# Reading a Mixed Strand Edge: An Antibody Fv Against a DUF1902 Protein

The target was a DUF1902 domain-containing protein from the Burkholderia cepacia complex. Its binding site posed a mixed chemical problem. One strand carried Asp4, Arg5, Ala6, Ser7 and Leu8, so opposite charges sat beside small and greasy residues, with backbone polar groups within reach. Nearby lay oily Val65, Leu66 and Ile81, then Arg61, Asp63 and His83. A binder had to cover the grease without stranding the charges.

The binder was an antibody Fv with a heavy chain (HC) and a light chain (LC). Residues marked HC or LC are the binder's; all others are the target's. Numbering runs sequentially along each chain as shown. Structures and binding outcomes alike came from a structure prediction model, not from measurement.

Target sequence: MGHDRASLVKVTIKREDGMLFAKSADLEGLFVCAATNEQLSKRLMQAIAKLASFTSGVEVRVDPVLEGGATASDRPIDKFIVHYAAA

Starting design: VH: QVHLVQSGAEVKKPGASVKVSCKASGYNLLLGVIHWVRQAPGQRLEWMGWILPSFRTTRYSQKFQDRVTITRDTSASTAYMELSSLRSEDTAVYYCALSRIEGDDQIIDIWGQGTMVTVSS VL: DIVMTQSPDSLAVSLGERATINCKSSQNLLYSKNGKYYLAWYQQKPGQPPKLLFYWASTRASGVPDRFSGSGSGTDFTLTISSLQAEDVAVYYCHQSNITPYTFGGGTKVEIK

Structure prediction before any mutation:
């Protein structure tokens, strides 16, 4: 019987040639690009969930960290809380 | 700079319930795991359960599963532990404690000051 | 449940001498996914909450004096105070957070002889 774990995935985001590129030292292999902050955040949540579930072998939920009342459209979300469900 | 401040001491009769609050300052509660741990006089520490506030996920020690409820109010930066059907053996100091997810979600490093709950007839 | 057994129950040590506290768990505390032992040590003085000394068996928490050391692996762990100081009089607890319910040892009371 396992037990729940949680982790923080911090993302480094760079803009180059009108595109946003994201990677993370907290989740090896994460690489995402997008044209807008909103698109990037959506793709990041999907990619983080998929990669984390694959490597851990359990169901994963991902939530953005929304600081200071900011929305995804205001600035790119660069922190995500990952919940690894008990097996 | 991270502080957990708990509500004041309580005196209860057997069969009643108690609800202890734990206010976090200097830390975004959504990035934490809040544990509840109690210590009866002269006894070892006893883990009761935790809440992951970002997902409202809770886990309880089987010993307390039927009587404990851990909740949170994110807007008030506060977690709560409610223990029902109190007995004299529930007399203890109740601690809230924090694990910071950016470090390790299973390492308790910040503790509240404790709340004495006395259950007597 | 993982049973945490500390020895001794109490310990009287002269100032400046070595204090050694042992902790044994009923199961291995290794979390295979990250290679860490989820064994922590806490110091508790009367009327105060516990204070974290070590986590992952041997990693020192911030602000903990160099005279404290944590070691061990598997099921056997040790906290050592190389040169006991007056402020080290306390009860010491080992704690596992590998498998719920998380459990604490019975404590070791350290006193000055």
């Amino acid at each position: 019987m396992g037990h729940d774990r949680a982790s923080l995935v911090k993302v480094t985001i760079k803009r180059e040639d009108g595109m946003l590129f994201a990677k993370s030292a907290d989740l090896e292999g994460l690489f995402v690009c997008a044209a807008t902050n909103e698109q990037l955040s959506k793709r990041l949540m999907q990619a983080i969930a998929k990669l984390a579930s694959f490597t851990s072998g359990v169901e994963v939920r991902v939530d953005p960290v929304l600081e200071g009342g900011a929305t995804a459209s205001d600035r790119p979300i660069d922190k995500f809380i990952v919940h690894y469900a008990a097996a | 700079q991270v502080h957990l401040v708990q509500s004041g001491a309580e005196v209860k009769k057997p069969g009643a319930s108690v609800k202890v609050s734990c206010k976090a300052s200097g830390y975004n509660l959504l990035l934490g795991v809040i544990h509840w741990v109690r210590q009866a006089p002269g006894q070892r520490l006893e883990w009761m359960g935790w809440i992951l506030p970002s997902f409202r996920t809770t886990r309880y020690s089987q010993k307390f599963q039927d009587r404990v409820t851990i909740t949170r109010d994110t807007s008030a930066s506060t977690a709560y532990m409610e223990l029902s059907s109190l007995r004299s053996e529930d007399t203890a100091v109740y601690y809230c404690a924090l694990s910071r997810i950016e470090g390790d979600d299973q390492i308790i490093d910040i503790w509240g000051q404790g709340t004495m709950v006395t259950v007597s007839s | 449940d993982i049973v945490m057994t500390q020895s001794p129950d109490s310990l009287a040590v002269s100032l400046g001498e070595r204090a050694t506290i042992n902790c044994k768990s009923s199961q291995n505390l290794l979390y295979s996914k990250n290679g860490k032992y989820y064994l922590a040590w806490y110091q508790q003085k009367p009327g105060q909450p516990p204070k974290l000394l070590f986590y992952w068996a041997s990693t020192r928490a911030s602000g903990v004096p160099d005279r404290f050391s944590g070691s061990g692996s598997g099921t056997d762990f040790t906290l050592t105070i190389s040169s006991l100081q007056a402020e080290d009089v306390a009860v010491y607890y080992c704690h596992q957070s590998n498998i719920t319910p998380y459990t604490f040892g019975g404590g070791t009371k350290v006193e000055i002889k």

In the starting model, HC Phe55 packed across Arg61, Val62, Asp63, Ile81 and His83. HC Arg59 formed a salt bridge with Asp4, and the HC Asp105 side chain hydrogen-bonded to the backbone of Ala6. The light chain added smaller contacts, including HC-independent ones from LC Tyr31 to Arg5 and LC Lys33 to the backbone of Ser56. This design was the first running best.

## 1. HC L31M and HC S54N

This mutant joined a swap in CDR-H1 to one in CDR-H2, and was predicted to bind worse than the running best, which stayed in place. HC Leu31 had packed on Val65 and Ile81, and HC Ser54 on Ile81. Neither new side chain was placed reliably in the model, so the contacts offer no explanation, and the two swaps cannot be separated.

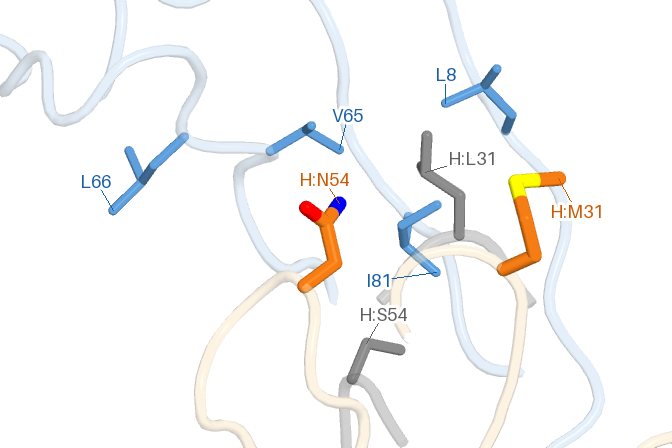
HC L31M and HC S54N near target residues Leu8, Val65, Leu66 and Ile81, with the old side chains gray, the new ones orange and the target blue. Here and below, any dashes link polar atoms that lie close in one sampled model; a bond that most other predictions lack is treated as absent in the text.

## 2. HC Q106D

A single swap in CDR-H3, Q106D was predicted to be severely damaging; the running best was kept. HC Gln106 had packed on Arg5. An acid might have been expected to suit that positive charge, yet the model gave Asp106 no dependable position. One possible reason is size: Asp is shorter than Gln and may have covered Arg5 less well.

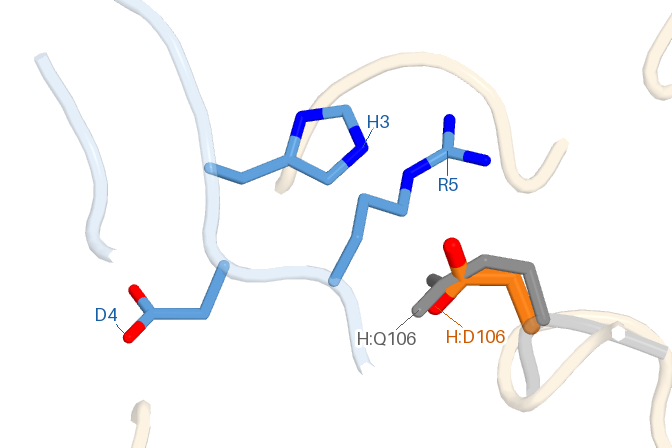
HC Q106D, laid onto the earlier design's pose, near target residues His3, Asp4 and Arg5.

## 3. HC L31M and HC R59K

Here the CDR-H1 swap L31M was paired with R59K in CDR-H2. Predicted affinity fell sharply, and the running best did not change. HC Arg59 had held a salt bridge with Asp4, while HC Leu31 covered Val65 and Ile81. Lys keeps the positive charge, so charge alone does not account for the loss. Neither replacement had a trustworthy placement, and the pair leaves the blame undivided.

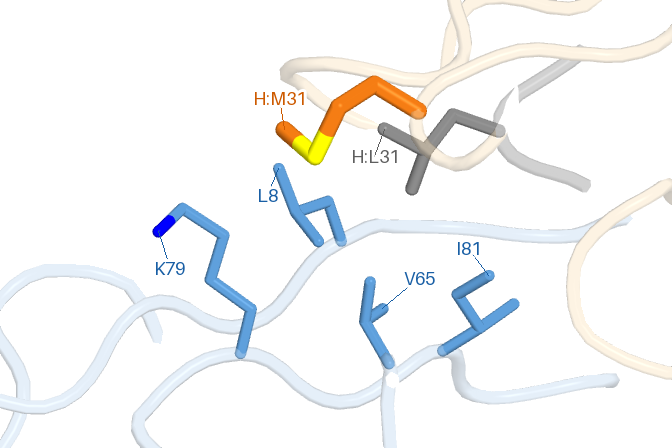
HC L31M near target residues Leu8, Val65, Lys79 and Ile81.

## 4. HC F55W and LC Y31W

Both swaps put Trp in place of a smaller aromatic residue, one in CDR-H2 and one in CDR-L1. The mutant was expected to be a far weaker binder, so the running best stood. HC Phe55 had made the broad contact from Arg61 to His83, and LC Tyr31 had packed on Arg5. Aromatic character was retained at both positions, so the added bulk may have been the difficulty, though the model settled on no clear position for either Trp.

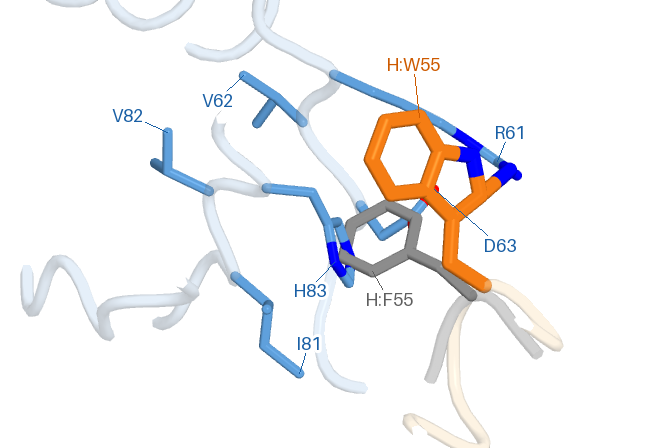
HC F55W near target residues Arg61, Val62, Asp63, Ile81, Val82 and His83.

## 5. HC F55M and HC D105S

This mutant changed CDR-H2 and CDR-H3 together. It was predicted to bind better, and both swaps were carried into the new running best. HC Met55 kept contact with only Arg61 and His83. HC Ser105 gave up packing on Arg5 but still hydrogen-bonded through its side chain to the backbone of Ala6. Nearby, HC Pro53 gained packing on Ile81 and His83, and HC Ser54 a hydrogen bond to His83. The slimmer Met may have made room for these neighbours, but neither swap can claim the gain alone.

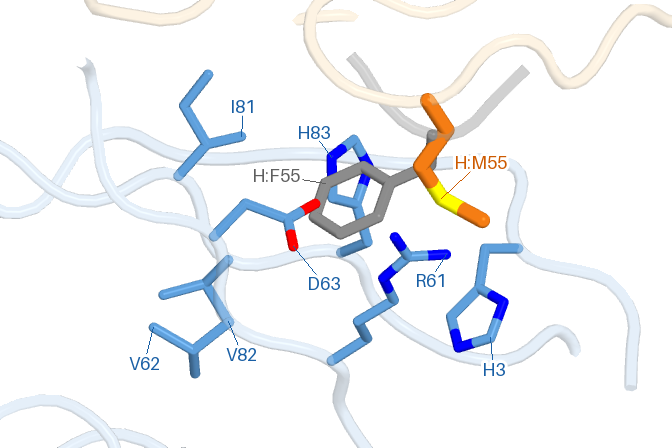
HC F55M near target residues His3, Arg61, Val62, Asp63, Ile81, Val82 and His83.

## 6. HC S105P

Alone in CDR-H3, S105P brought a large predicted loss, and the running best remained. HC Ser105 had packed on Ala6 and hydrogen-bonded to its backbone. Proline's side chain has no polar group to replace that bond, which probably contributed to the loss. No reliable position emerged for the new residue.

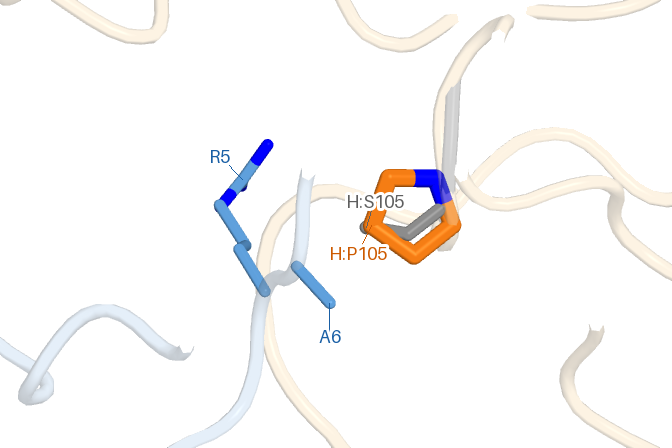
HC S105P, laid onto the earlier design's pose, near target residues Arg5 and Ala6.

## 7. LC Y38H

This single CDR-L1 swap was predicted to be highly damaging, leaving the running best as it was. LC Tyr38 had made only slight contact with Arg5, too little to explain so large a fall. His is smaller than Tyr and may have filled the space less well, but its modelled position was too uncertain to test the idea.

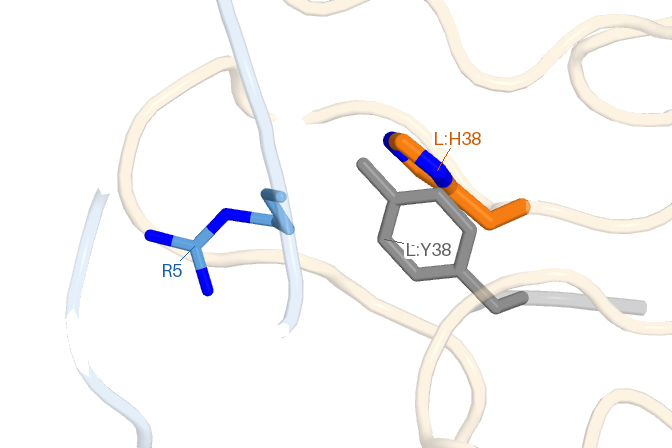
LC Y38H near target residue Arg5.

## 8. HC L30F

L30F, a lone swap in CDR-H1, was expected to give a weaker binder, and it was not adopted. HC Leu30 had only grazed Val65, Leu66 and Ile81, whereas HC Phe30 packed more fully on Val65 and Ile81. More contact thus came with a worse prediction. The listed contacts do not show why, though Phe's extra bulk may have carried a cost elsewhere.

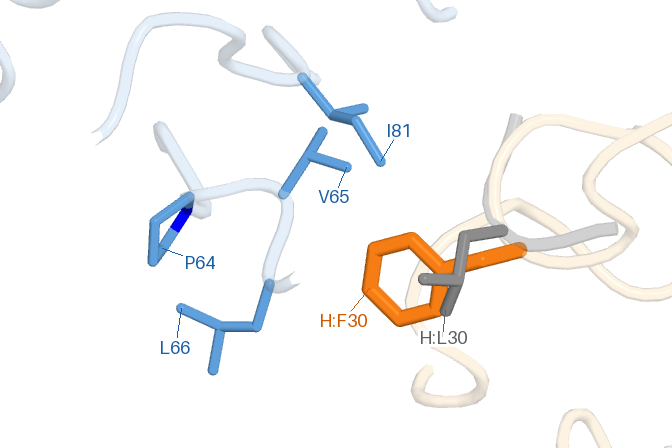
HC L30F near target residues Pro64, Val65, Leu66 and Ile81.

## 9. HC P53Y and LC S97R

One swap enlarged a CDR-H2 residue, and the other placed a positive charge in CDR-L3. Together they were predicted to bind much worse, so the running best held. HC Pro53 had packed on Ile81 and His83, while LC Ser97 lay at the margin of Arg5. An Arg there may have been repelled by the target's own Arg. Neither new side chain was confidently placed, and the two effects remain mixed.

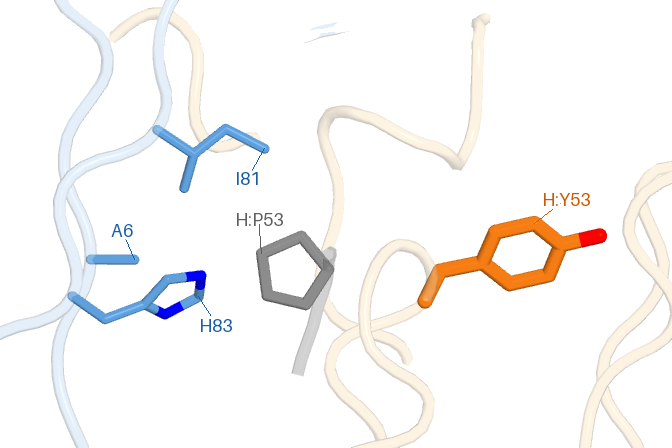
HC P53Y, laid onto the earlier design's pose, near target residues Ala6, Ile81 and His83.

## 10. HC L30V and HC S54N

This mutant brought S54N back, now beside L30V and in the changed background. It was predicted to be a stronger binder and became the running best, with both swaps retained. HC Val30 still made only light contact with Val65 and Ile81. HC Ser54 had hydrogen-bonded to Asp63 and His83; HC Asn54 instead bonded through its side chain to the backbone of Pro64 and packed on Ile81. HC Met55 gained Asp63 and Pro64, while HC Leu31 and HC Pro53 lost packing. Asn's longer polar side chain may have helped it reach the loop, but the pair shares the credit.

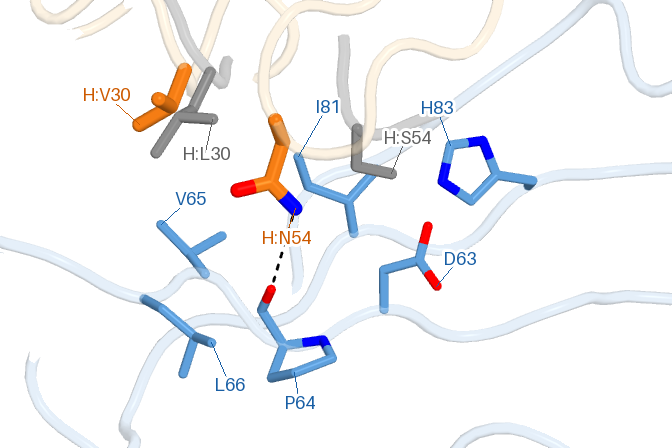
HC S54N and HC L30V near target residues Asp63, Pro64, Val65, Leu66, Ile81 and His83.

## 11. HC S105K and LC K33Q

Here a Lys entered CDR-H3 as another left CDR-L1. A steep predicted loss followed, and the running best was unchanged. HC Ser105 had bonded to the backbone of Ala6, and LC Lys33 had done the same with Ser56. A Lys at HC 105 would bring positive charge towards Arg5, a plausible source of repulsion. The model resolved neither replacement, so their shares are unknown.

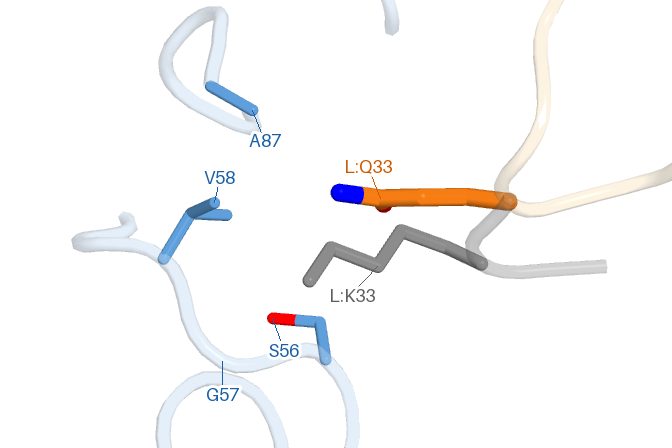
LC K33Q near target residues Ser56, Gly57, Val58 and Ala87.

## 12. HC L52Y

A single swap in CDR-H2, L52Y was predicted to be advantageous and was carried forward as the running best. HC Leu52 had packed on His83. HC Tyr52 kept that contact, added packing on Ala6, and hydrogen-bonded through its side chain to the backbone of Asp4. Tyr's mix of aromatic surface and polar hydroxyl probably suited this spot, where grease and exposed backbone meet.

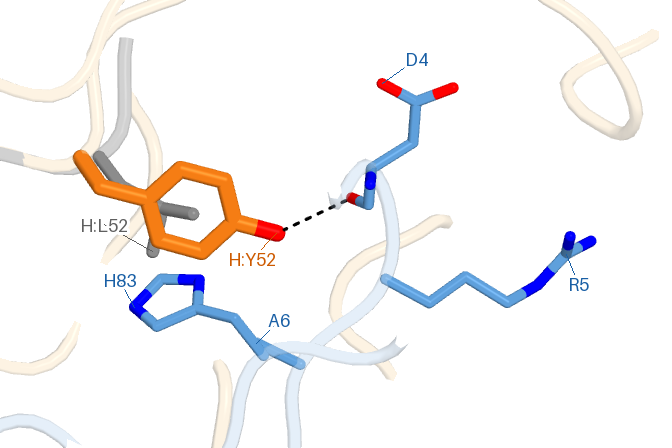
HC L52Y near target residues Asp4, Arg5, Ala6 and His83.

## 13. HC V30Y and HC Y52M

This mutant put Tyr into CDR-H1 and took one out of CDR-H2. Predicted affinity dropped heavily, and the running best was retained. HC Tyr30 packed more fully on Val65 and Ile81. HC Met52 packed on Arg5 and Ala6 but lost its predecessor's hydrogen bond to the Asp4 backbone and its contact with His83. HC Thr57 also lost a hydrogen bond to Arg61. Met cannot replace the Tyr hydroxyl, a likely part of the loss, though V30Y may have added to it.

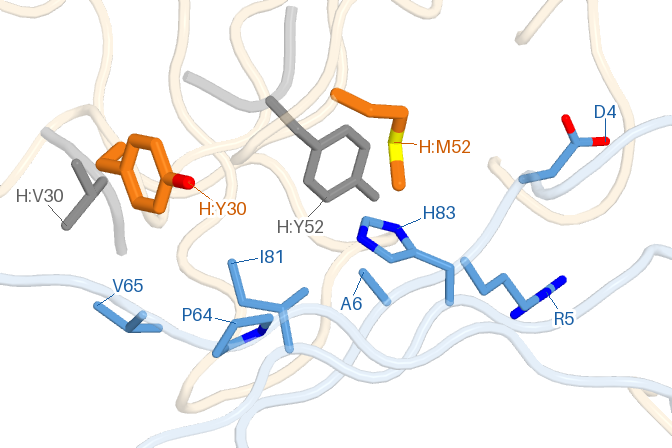
HC Y52M and HC V30Y near target residues Asp4, Arg5, Ala6, Pro64, Val65, Ile81 and His83.

## 14. HC N54L and HC I101F

Both swaps, in CDR-H2 and CDR-H3, introduced larger greasy side chains. The mutant was predicted to bind far worse, and the running best stayed. HC Leu54 packed on Asp63 and Ile81 but lost the hydrogen bonds that HC Asn54 had made to the backbone of Pro64 and Leu66. HC Phe101 touched the same residues as HC Ile101: Ala6, Ser7, Leu8 and Ile81. The lost polar contacts may have mattered, but a cost from Phe101 cannot be excluded.

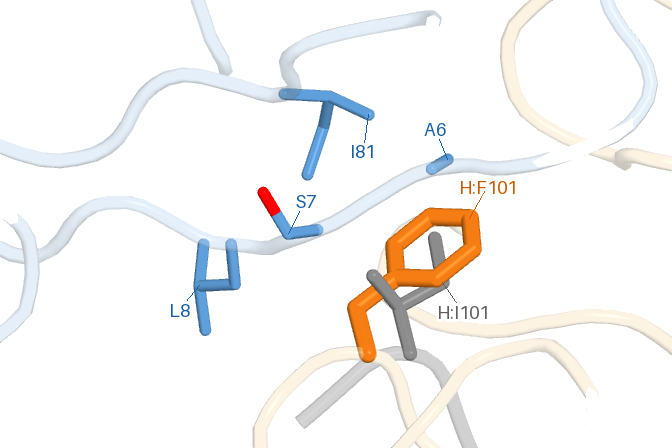
HC I101F near target residues Ala6, Ser7, Leu8 and Ile81.

## 15. LC Y38W and LC Y102R

These light-chain swaps fell in CDR-L1 and CDR-L3. The pair was expected to be a much weaker binder, so nothing was carried forward. LC Tyr38 had packed on Arg5, and LC Tyr102 had lightly touched Asp4. Arg might have been attracted to that acid, so charge offers no simple account. With neither side chain placed convincingly, the cause stays open.

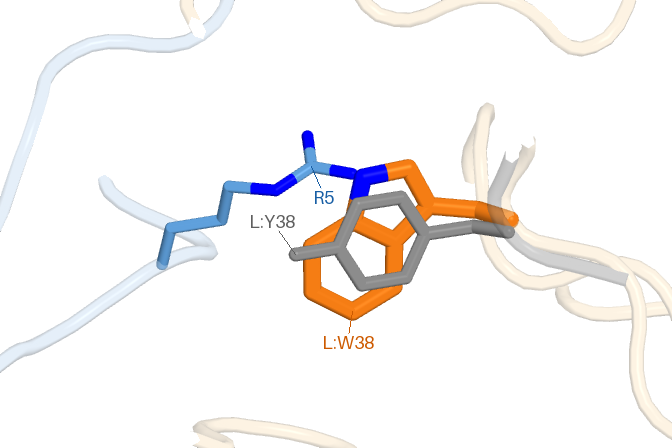
LC Y38W, laid onto the earlier design's pose, near target residue Arg5.

## 16. HC M55F and HC S105D

This mutant restored the starting residues at both positions, within the improved background. It was predicted to be strongly damaging, and the running best was kept. HC Phe55 packed on Arg61, Ile81 and His83 but gave up Met55's contacts with Asp63, Pro64 and Leu66. HC Asp105 regained Arg5 and kept its bond to the Ala6 backbone. HC Asn54 exchanged its Pro64 backbone bond for one to Asp63, and HC Thr57 lost Arg61. The bulkier Phe may have disturbed this loop, although the two swaps were again tested together.

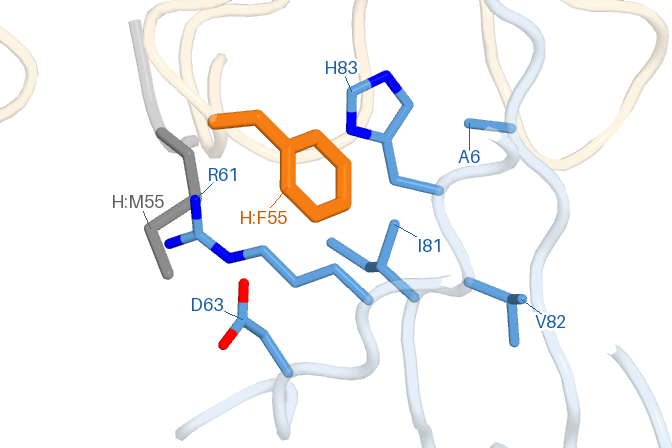
HC M55F, with the old binder laid onto the new pose, near target residues Ala6, Arg61, Asp63, Ile81, Val82 and His83.

## The overall best

The best design was the mutant that added HC L52Y. It carried HC L30V, L52Y, S54N, F55M and D105S, and was predicted to bind far better than the starting design.

Final design: VH: QVHLVQSGAEVKKPGASVKVSCKASGYNLVLGVIHWVRQAPGQRLEWMGWIYPNMRTTRYSQKFQDRVTITRDTSASTAYMELSSLRSEDTAVYYCALSRIEGDSQIIDIWGQGTMVTVSS VL: DIVMTQSPDSLAVSLGERATINCKSSQNLLYSKNGKYYLAWYQQKPGQPPKLLFYWASTRASGVPDRFSGSGSGTDFTLTISSLQAEDVAVYYCHQSNITPYTFGGGTKVEIK

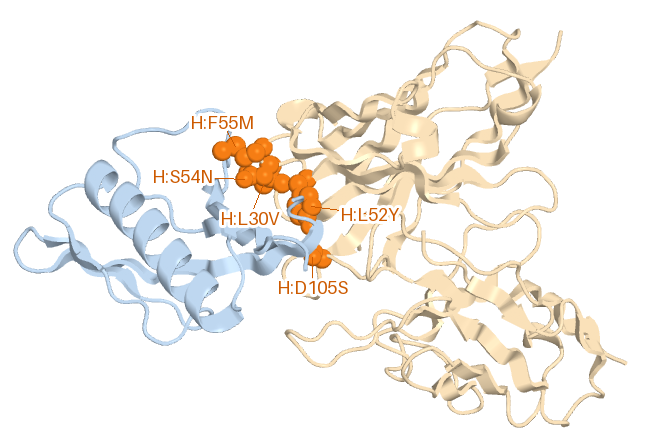
The whole final complex, with the target pale blue, the binder pale orange, and the side chains that differ from the start as orange spheres.

## What this target wants from a binder

The predictions favored a heavy chain that covers the grease and also satisfies the polar backbone. The clearest lesson lies at HC 52. Tyr was favored on its own, packing on Ala6 and His83 while bonding to the backbone of Asp4; a later change to Met, made alongside V30Y, went badly.

At HC 105, the predictions favored a small polar side chain that reaches the Ala6 backbone. Pro failed alone and Lys failed in a pair. Asp also made the bond, so the bond is not the whole story, and the preference for Ser over Asp was only ever seen together with Met over Phe at HC 55. Met at HC 55 therefore looks favorable, but not proven independently; Phe and Trp there lost only in pairs.

Asn at HC 54 seems to depend on its surroundings. It accompanied a loss beside L31M and a gain beside L30V, in different backgrounds. In the final model it bonded to the backbone of Pro64 and Leu66, which Leu cannot do through its side chain. At HC 30, more packing was no advantage: Phe lost alone, Tyr lost in a pair, and the smaller Val appeared in a winning pair.

Around the charges, the final model kept HC Arg59 against Asp4, and HC Gln106, LC Tyr31 and LC Tyr38 against Arg5. Single swaps support keeping Gln106 and LC Tyr38; the evidence for the other two comes from pairs. The same caution applies to keeping HC Leu31, HC Ile101 and LC Lys33.

What the predictions advise against is Pro at HC 105, Asp at HC 106, His at LC 38 and Phe at HC 30. More tentatively, they disfavor new positive charge near Arg5 and extra bulk in loops that already fit.